# Substitutions in a minibinder against an Actinomycetes CGNR zinc finger protein

The target was a zinc finger CGNR domain-containing protein from Actinomycetes.

Target sequence: MDFSFLAGNLALDFVATVASRDSVAEEKLRAPADLHDWIAMAGIVDEAPTVTARGLTDALELREAAYTAVRAHAEGGTPSASERAVLNRFAAHPEPVPSIDADGLRRRGDLGAVLSALARAALAALSDPRVRFCDGEDCTRPYIDTSRAHNRRWCGMAGCGDRAKSAAYRARVRTTHTP

Starting binder sequence: NEEEIYNNPSLYAYLSGMLALKGASAEKTKEIIKELREKKNPEIMLELYEAFSSKDTEAFSKAVDKLLQ

Computed backbone of the complex, before any changes:
């Protein structure tokens, strides 16, 4: 399973583990091992914790509260009481603990600590005015727009921006401008 | 109301994950979601919505089992 980390915020990368939420709602965390692998790639902790079926269910609950809250924020609204309660509950758990040994900096934590870090990243996104959703067809990926002109419209996935630009070019070439 | 029930991207995403956890293939999951969006199982959809909204994991799981029968 290919996971992408293009959003500029790990909670936004986490909600992107479901593609095309408005159509097929393609789940990429299909088993506990997939969440384990995602955590390993995200780099939240040095060693990804064992994930149980209940742990995956908890992660999915957090992910959906984060998605709905971030969507509301991007549209100029505020998260509902239900979304706030879920985010706050996960964020209350201690985060991964940094330490240093002969091999360098270490970051350790269980699944609860990882989900806390993700909940806290979601809370940071809720205070960030740069959060946007991709303009790509059938895309529901959020990202942080760090462009100078505040005009980034696509999430960076292959094809979202390129297909739109190519279609607009072909449409312009097809029309005549000679009256 | 129907819009609140059927226009809920997080419900469909959570359902997709629960179907996968219960062993449904990606193809079967897409088929089930398509049928729900087409309002072919409105009583089960209401069960899913109410369980999701109330965070009732057991009730949600039972409704998912009905989709897999």
């Amino acid at each position: 399973m290919d996971f992408s980390f293009l959003a500029g915020n790990l909670a936004l990368d986490f909600v992107a583990t479901v593609a095309s939420r408005d159509s097929v709602a393609e789940e990429k965390l299909r088993a506990p091992a997939d969440l384990h692998d995602w955590i390993a790639m995200a780099g939240i902790v040095d060693e990804a914790p064992t994930v149980t079926a209940r742990g995956l269910t908890d992660a999915l609950e957090l992910r959906e509260a984060a998605y709905t809250a971030v969507r509301a924020h991007a549209e100029g609204g505020t998260p509902s009481a239900s979304e706030r309660a879920v985010l706050n509950r996960f964020a209350a758990h201690p985060e991964p603990v940094p330490s240093i040994d002969a091999d360098g900096l270490r970051r350790r934590g269980d699944l609860g600590a990882v989900l806390s870090a993700l909940a806290r990243a979601a809370l940071a996104a809720l205070s960030d005015p740069r959060v946007r959703f991709c303009d790509g067809e059938d895309c529901t990926r959020p990202y942080i727009d760090t462009s100078r002109a505040h005009n980034r419209r696509w999430c960076g996935m292959a094809g979202c921006g390129d297909r739109a630009k190519s279609a607009a070019y072909r449409a312009r070439v097809r029309t005549t401008h000679t009256p | 109301n129907e819009e609140e029930i059927y226009n809920n991207p997080s419900l469909y995403a959570y359902l997709s994950g629960m179907l996968a956890l219960k062993g449904a293939s990606a193809e079967k999951t897409k088929e089930i979601i398509k049928e729900l969006r087409e309002k072919k199982n409105p009583e089960i959809m209401l069960e899913l919505y109410e369980a999701f909204s109330s965070k009732d994991t057991e009730a949600f799981s039972k409704a998912v089992d009905k989709l897999l029968q």

All structures and changes in binding reported here were computed, not measured.

## 1. Alanine 13 to glycine

Ala13, in the binder's second helix, rested against target Val18. After its substitution with glycine, the interface was predicted to be more stable, and this design became the running best.

The Gly13 backbone hydrogen-bonded to target Arg63, and the binder's Gly17 gained a backbone hydrogen bond to target Glu27. Removing the methyl group probably let the helix settle closer to the target.

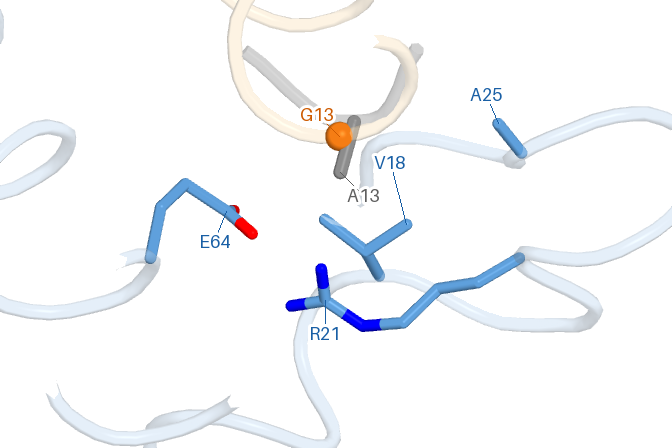
Alanine 13 to glycine, with the old side chain in gray, the new residue in orange and target Val18, Arg21, Ala25 and Glu64 in blue. Throughout, dashed lines are the polar contacts of just the one model drawn; some don't hold up in repeat predictions, and the text doesn't count them.

## 2. Serine 10 to asparagine

Ser10, in the same helix, lay against target Glu64 and hydrogen-bonded to its backbone and side chain, as well as to target Thr68. Asparagine here was predicted to make binding far worse.

No reliable bound arrangement emerged. Asparagine is also polar, but its larger amide probably could not fit where the compact hydroxyl had.

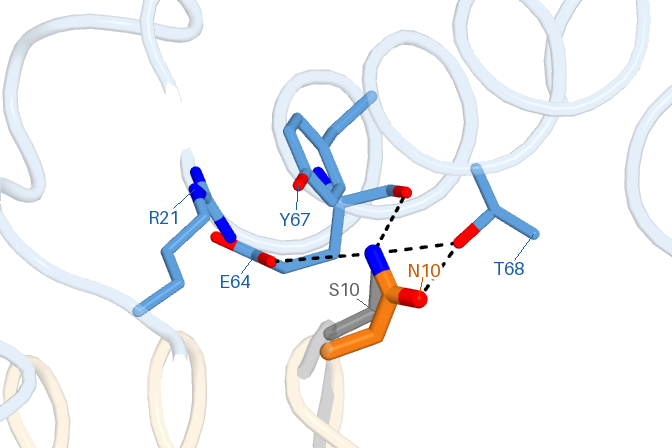
Serine 10 to asparagine, with target Arg21, Glu64, Tyr67 and Thr68.

## 3. Glycine 13 to proline

The binder's Gly13 met target Arg63 through a backbone hydrogen bond. The predicted consequence of placing proline here was a large loss in complex formation.

The binder could not be positioned with confidence. Proline's ring probably distorted the helix and crowded a spot where even alanine had been less favorable than glycine.

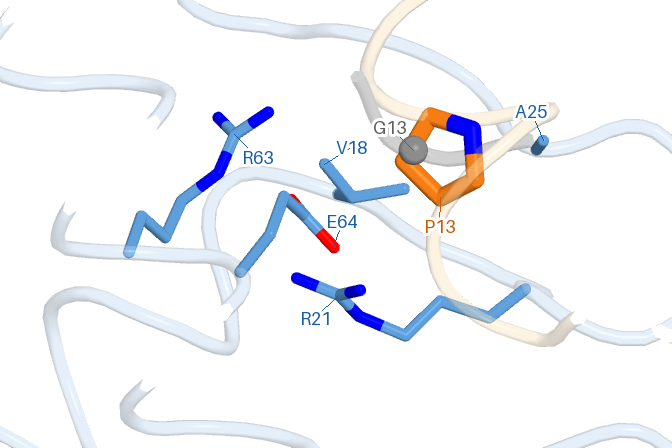
Glycine 13 to proline, with target Val18, Arg21, Ala25, Arg63 and Glu64.

## 4. Serine 16 to methionine

Ser16, further along the second helix, touched target Ala25 and hydrogen-bonded to the backbone of Ala25 and Glu27 in a target loop. The methionine variant behaved in the model as a severely compromised binder.

Its placement on the target was uncertain. Methionine has no hydroxyl to offer the loop backbone and was probably too long for the space.

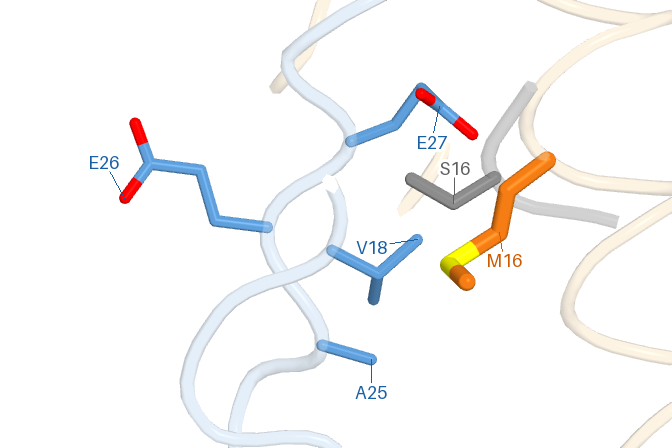
Serine 16 to methionine, with target Val18, Ala25, Glu26 and Glu27.

## 5. Lysine 55 to glutamate

Lys55, in a binder loop, only grazed target Glu61, Ser82 and Val86. With glutamate in its place, the modelled interface was less stable.

Glu55 hydrogen-bonded to target Ser82, and binder Ile33 gained contact with target Val24. However, the new carboxylate sat near target Glu61, and repulsion between these negative charges probably outweighed the gains.

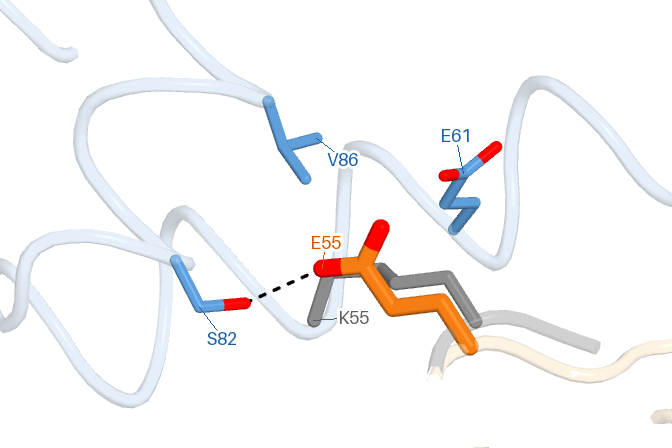
Lysine 55 to glutamate, with target Glu61, Ser82 and Val86.

## 6. Alanine 24 to glutamine and arginine 37 to lysine

Ala24, in a binder loop, made a backbone hydrogen bond to target Arg30. Arg37, in the third helix, hydrogen-bonded to the backbone of target Arg21 and Ser23 and lay against Asp22 and Ser23. Together, the substitutions were predicted to weaken binding greatly.

Gln24 kept the backbone bond. Lys37 bonded to the backbone of target Asp22 and Ser23 but lost the Arg21 bond and the close packing, while binder Ser16 lost its bond to target Glu27. A looser hold on the target loop was a likely cause, though this round alone could not assign it to either substitution.

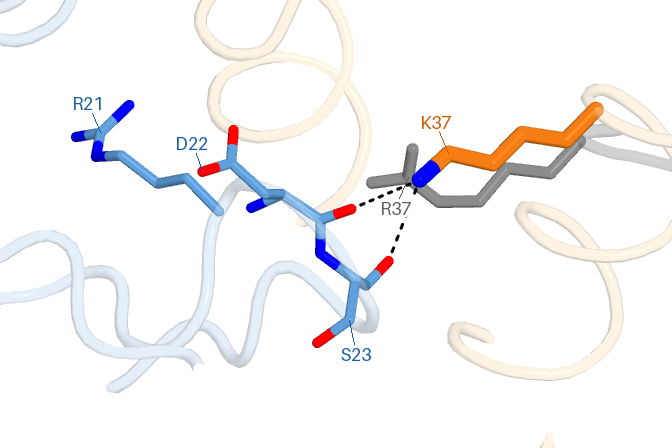
Arginine 37 to lysine, with target Arg21, Asp22 and Ser23.

## 7. Arginine 37 to lysine

Lysine alone next replaced the binder's Arg37, which lay along target residues Arg21 to Ser23. The computed result was a large loss in complex formation.

Lys37 again bonded to the backbone of target Asp22 and Ser23 without packing against them. This substitution was thus enough to cause a large loss without Gln24. Lysine kept the positive charge but probably could not replace arginine's broad, flat guanidinium group, which can pack and donate hydrogen bonds at once.

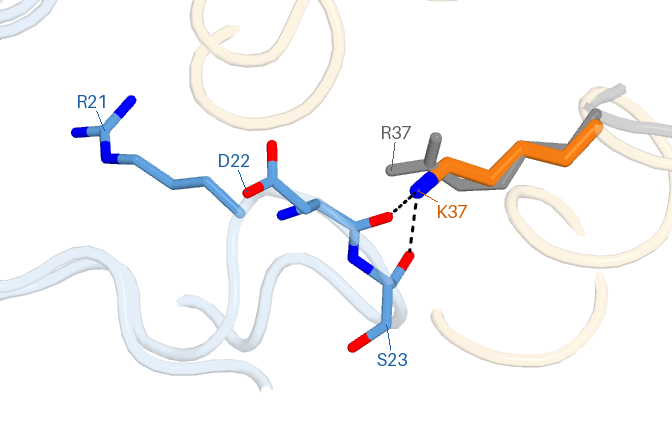
Arginine 37 to lysine as a single substitution, with target Arg21, Asp22 and Ser23.

## 8. Proline 9 to valine

Pro9, early in the binder's second helix, sat against target Arg21 and Tyr67. The valine variant was predicted to be a poorer binder than the running best.

Val9 kept both partners, but binder Ser10 lost its side-chain bond to target Glu64, and neither Ser10 nor binder Tyr14 still packed against that residue. New contacts with target Val24, Glu26 and Arg30 did not compensate. The branched side chain may have nudged the helix away from Glu64.

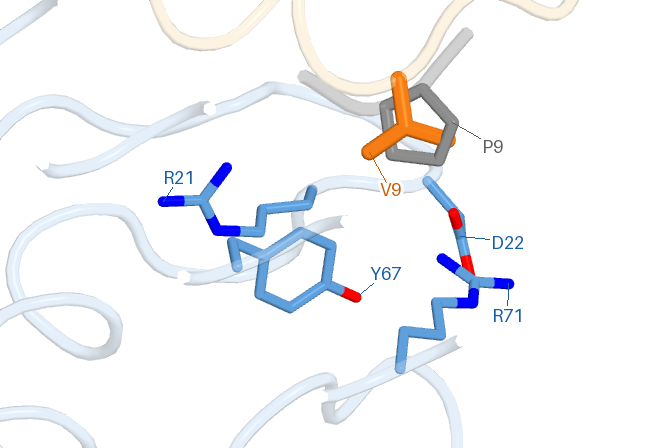
Proline 9 to valine, with target Arg21, Asp22, Tyr67 and Arg71.

## 9. Phenylalanine 52 to aspartate

Phe52, in the binder's fourth helix, made only glancing contact with target Glu64. After the change to aspartate, the interface was computed to be less stable.

Asp52 had no lasting partner on the target, although binder Ser25 and Lys30 gained contacts with target Arg30 and Glu26, respectively. The contacts did not clearly explain the loss. An acid near Glu64 may have been unfavorable, or the aromatic ring may have supported the binder's fold.

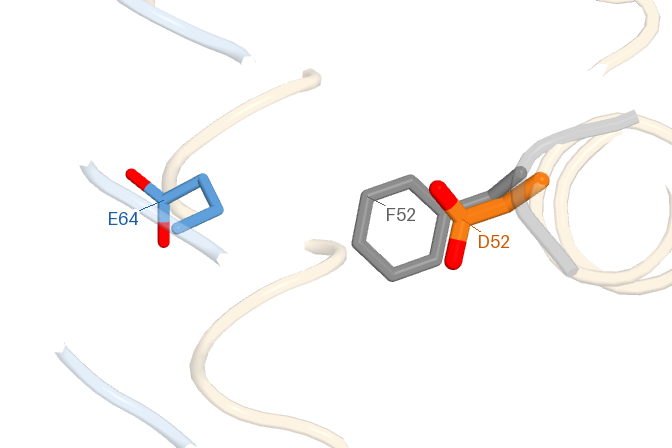
Phenylalanine 52 to aspartate, with target Glu64.

## 10. Arginine 37 to methionine

This round put methionine in place of binder Arg37, which both bonded to and lay against the target's Arg21 to Ser23 stretch. The substitution was predicted to make binding worse.

Met37 stayed against target Asp22 and Ser23 but made no hydrogen bonds. Binder Ser25 again gained a backbone bond to target Arg30, and binder Lys30 a contact with target Glu26. The loss was smaller than with lysine, suggesting that packing here mattered alongside hydrogen bonding.

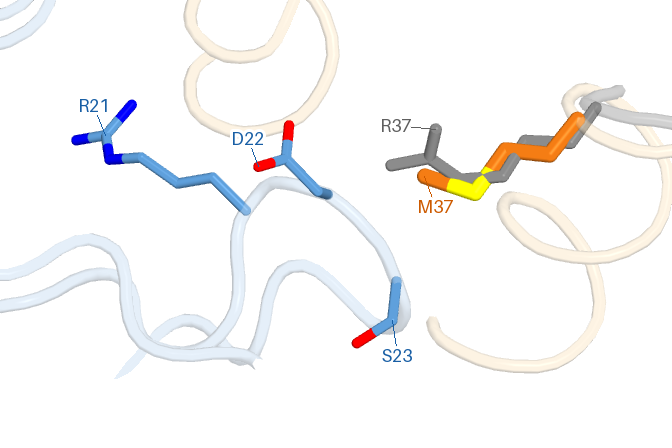
Arginine 37 to methionine, with target Arg21, Asp22 and Ser23.

## 11. Proline 9 to alanine

The binder's Pro9, in contact with target Arg21 and Tyr67, was changed to alanine. This made essentially no difference to predicted complex formation, and the running best was kept.

Ala9 touched the same residues, with no contacts lost elsewhere. The proline ring therefore seemed dispensable, and the trouble with valine probably lay in its branched shape.

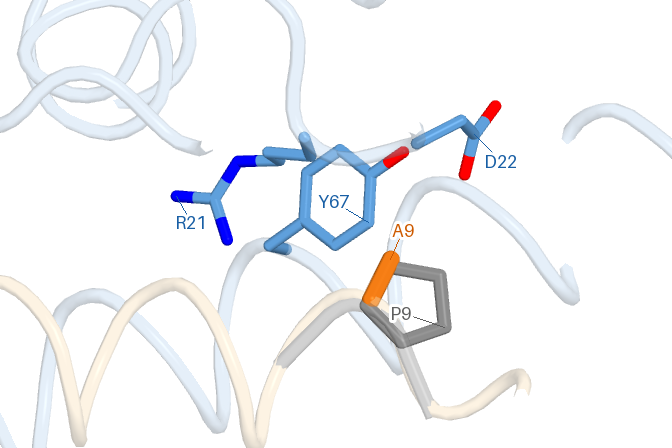
Proline 9 to alanine, with target Arg21, Asp22 and Tyr67.

## 12. Methionine 18 to leucine and isoleucine 33 to leucine

Met18, in the binder's second helix, brushed target Thr57 and Leu60, while Ile33, in the third, brushed target Ser23, Val24 and Ala25. The double variant was modelled as a much weaker binder.

Leu18 kept its light contacts, and Leu33 kept only target Ala25. Binder Tyr14 shifted from target Glu64 to Glu61, binder Ser10 lost its side-chain bond to Glu64, and Gly13 lost its bond to target Arg63. The altered hydrophobic shapes may have repositioned the second helix, but their separate effects were unknown.

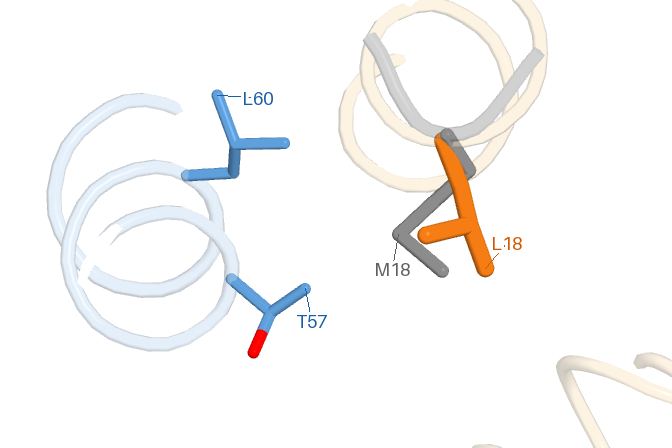
Methionine 18 to leucine, with target Thr57 and Leu60.

## 13. Arginine 37 to valine

Valine replaced binder Arg37, whose long side chain reached target Arg21, Asp22 and Ser23. The resulting interface was predicted to be far less stable.

No dependable complex was obtained. Valine was probably too short to reach the loop as methionine had, and its side chain cannot form hydrogen bonds.

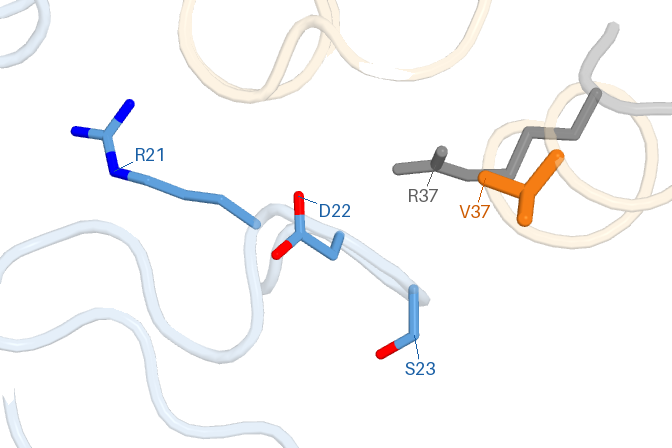
Arginine 37 to valine, with target Arg21, Asp22 and Ser23.

## 14. Arginine 37 to glutamine

Glutamine was next tried in place of binder Arg37, the partner of the target's Arg21 and Ser23 backbone. It was expected from the model to make binding far worse.

Gln37 kept only a bond to the Ser23 backbone, and binder Ser10 lost its hydrogen bonds and packing with target Glu64. Like lysine, glutamine offered hydrogen bonding without close packing, which apparently was too little to hold the binder in register.

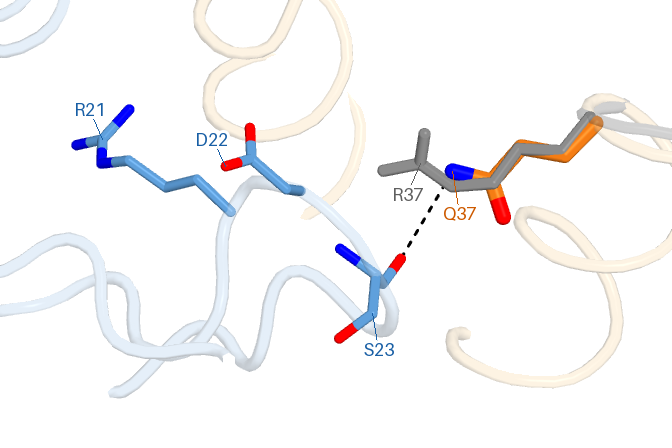
Arginine 37 to glutamine, with target Arg21, Asp22 and Ser23.

## 15. Glutamate 3 to serine and threonine 57 to arginine

Glu3, in the binder's first helix, had no persistent contact with the target. The binder's Thr57, in its fifth helix, lightly touched the target's own Thr57. The pair of substitutions gave a predicted gain in complex formation and was carried forward, with Gly13, as the running best.

Ser3 also stayed clear of the target. Arg57 lay against target Thr57 and Asp58 and formed salt bridges with Asp58 and Glu61, despite the nearby positive charge of target Arg54. Pairing with this acidic patch was a plausible source of the gain, although neither substitution was tested alone.

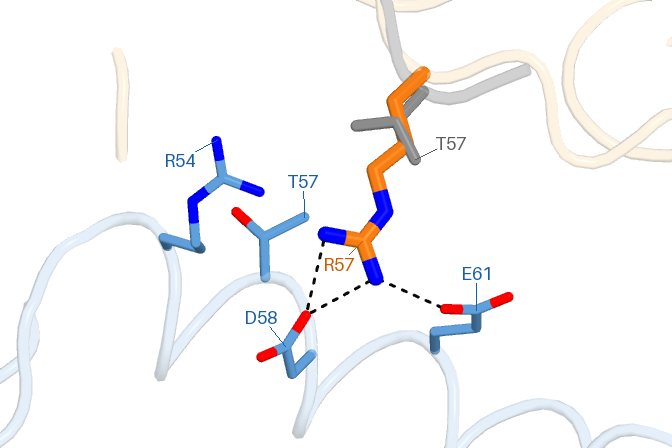
Threonine 57 to arginine, with target Arg54, Thr57, Asp58 and Glu61.

## 16. Tyrosine 14 to asparagine and lysine 30 to methionine

Tyr14, in the binder's second helix, rested on target Leu60 and Glu64, and Lys30, in the third, on target Val24. The double variant was predicted to be a greatly impaired binder.

It had no well-defined position on the target. Asparagine probably could not cover the surface that the aromatic ring had, but the change at position 30 may also have contributed.

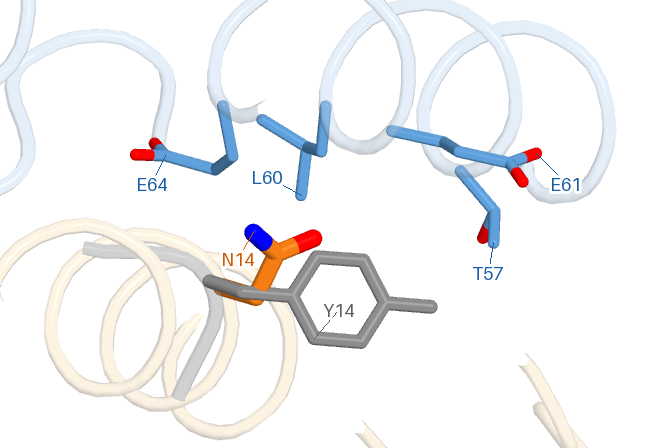
Tyrosine 14 to asparagine, with the variant laid onto the earlier design's pose beside target Thr57, Leu60, Glu61 and Glu64.

## The best design

The best design came from round 15 and combined glutamate 3 to serine, alanine 13 to glycine and threonine 57 to arginine. It was predicted to bind far better than the starting design, with a confidently modelled interface.

Final binder sequence: NESEIYNNPSLYGYLSGMLALKGASAEKTKEIIKELREKKNPEIMLELYEAFSSKDREAFSKAVDKLLQ

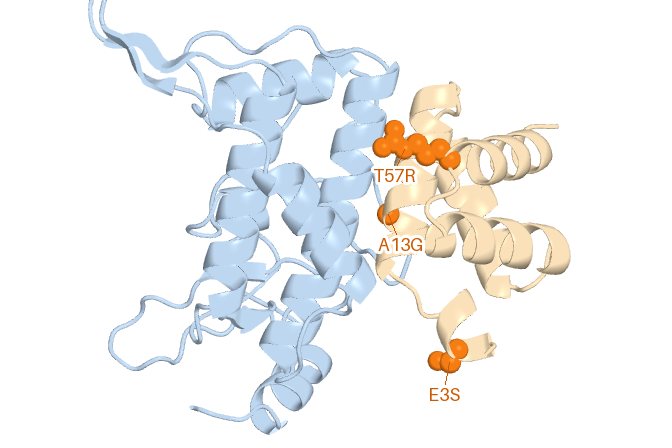
The whole final complex, with the target in pale blue, the binder in pale orange and side chains that differ from the start as orange spheres.

## What the predictions favored

The predictions favored a second binder helix lying close to the target on small residues. Glycine at 13 accompanied backbone bonds to target Arg63 and Glu27. Serine suited position 10, against target Glu64 and Thr68, and position 16, against the target loop backbone. Position 9 accepted proline or alanine. Binder Tyr14, Ala20 and Leu21 supplied further packing, though none was varied alone.

At binder position 37, the target's Arg21 to Ser23 loop favored arginine over every alternative tried, apparently for its combination of reach, packing and hydrogen bonding. Near target Asp58 and Glu61, positive side chains were preferred: lysine over glutamate at 55, and probably arginine at 57.

The changes to avoid were larger side chains at binder positions 10, 13 and 16, valine at 9, and acids at 52 and 55. Even the conservative pair of leucines at 18 and 33 carried a large predicted cost.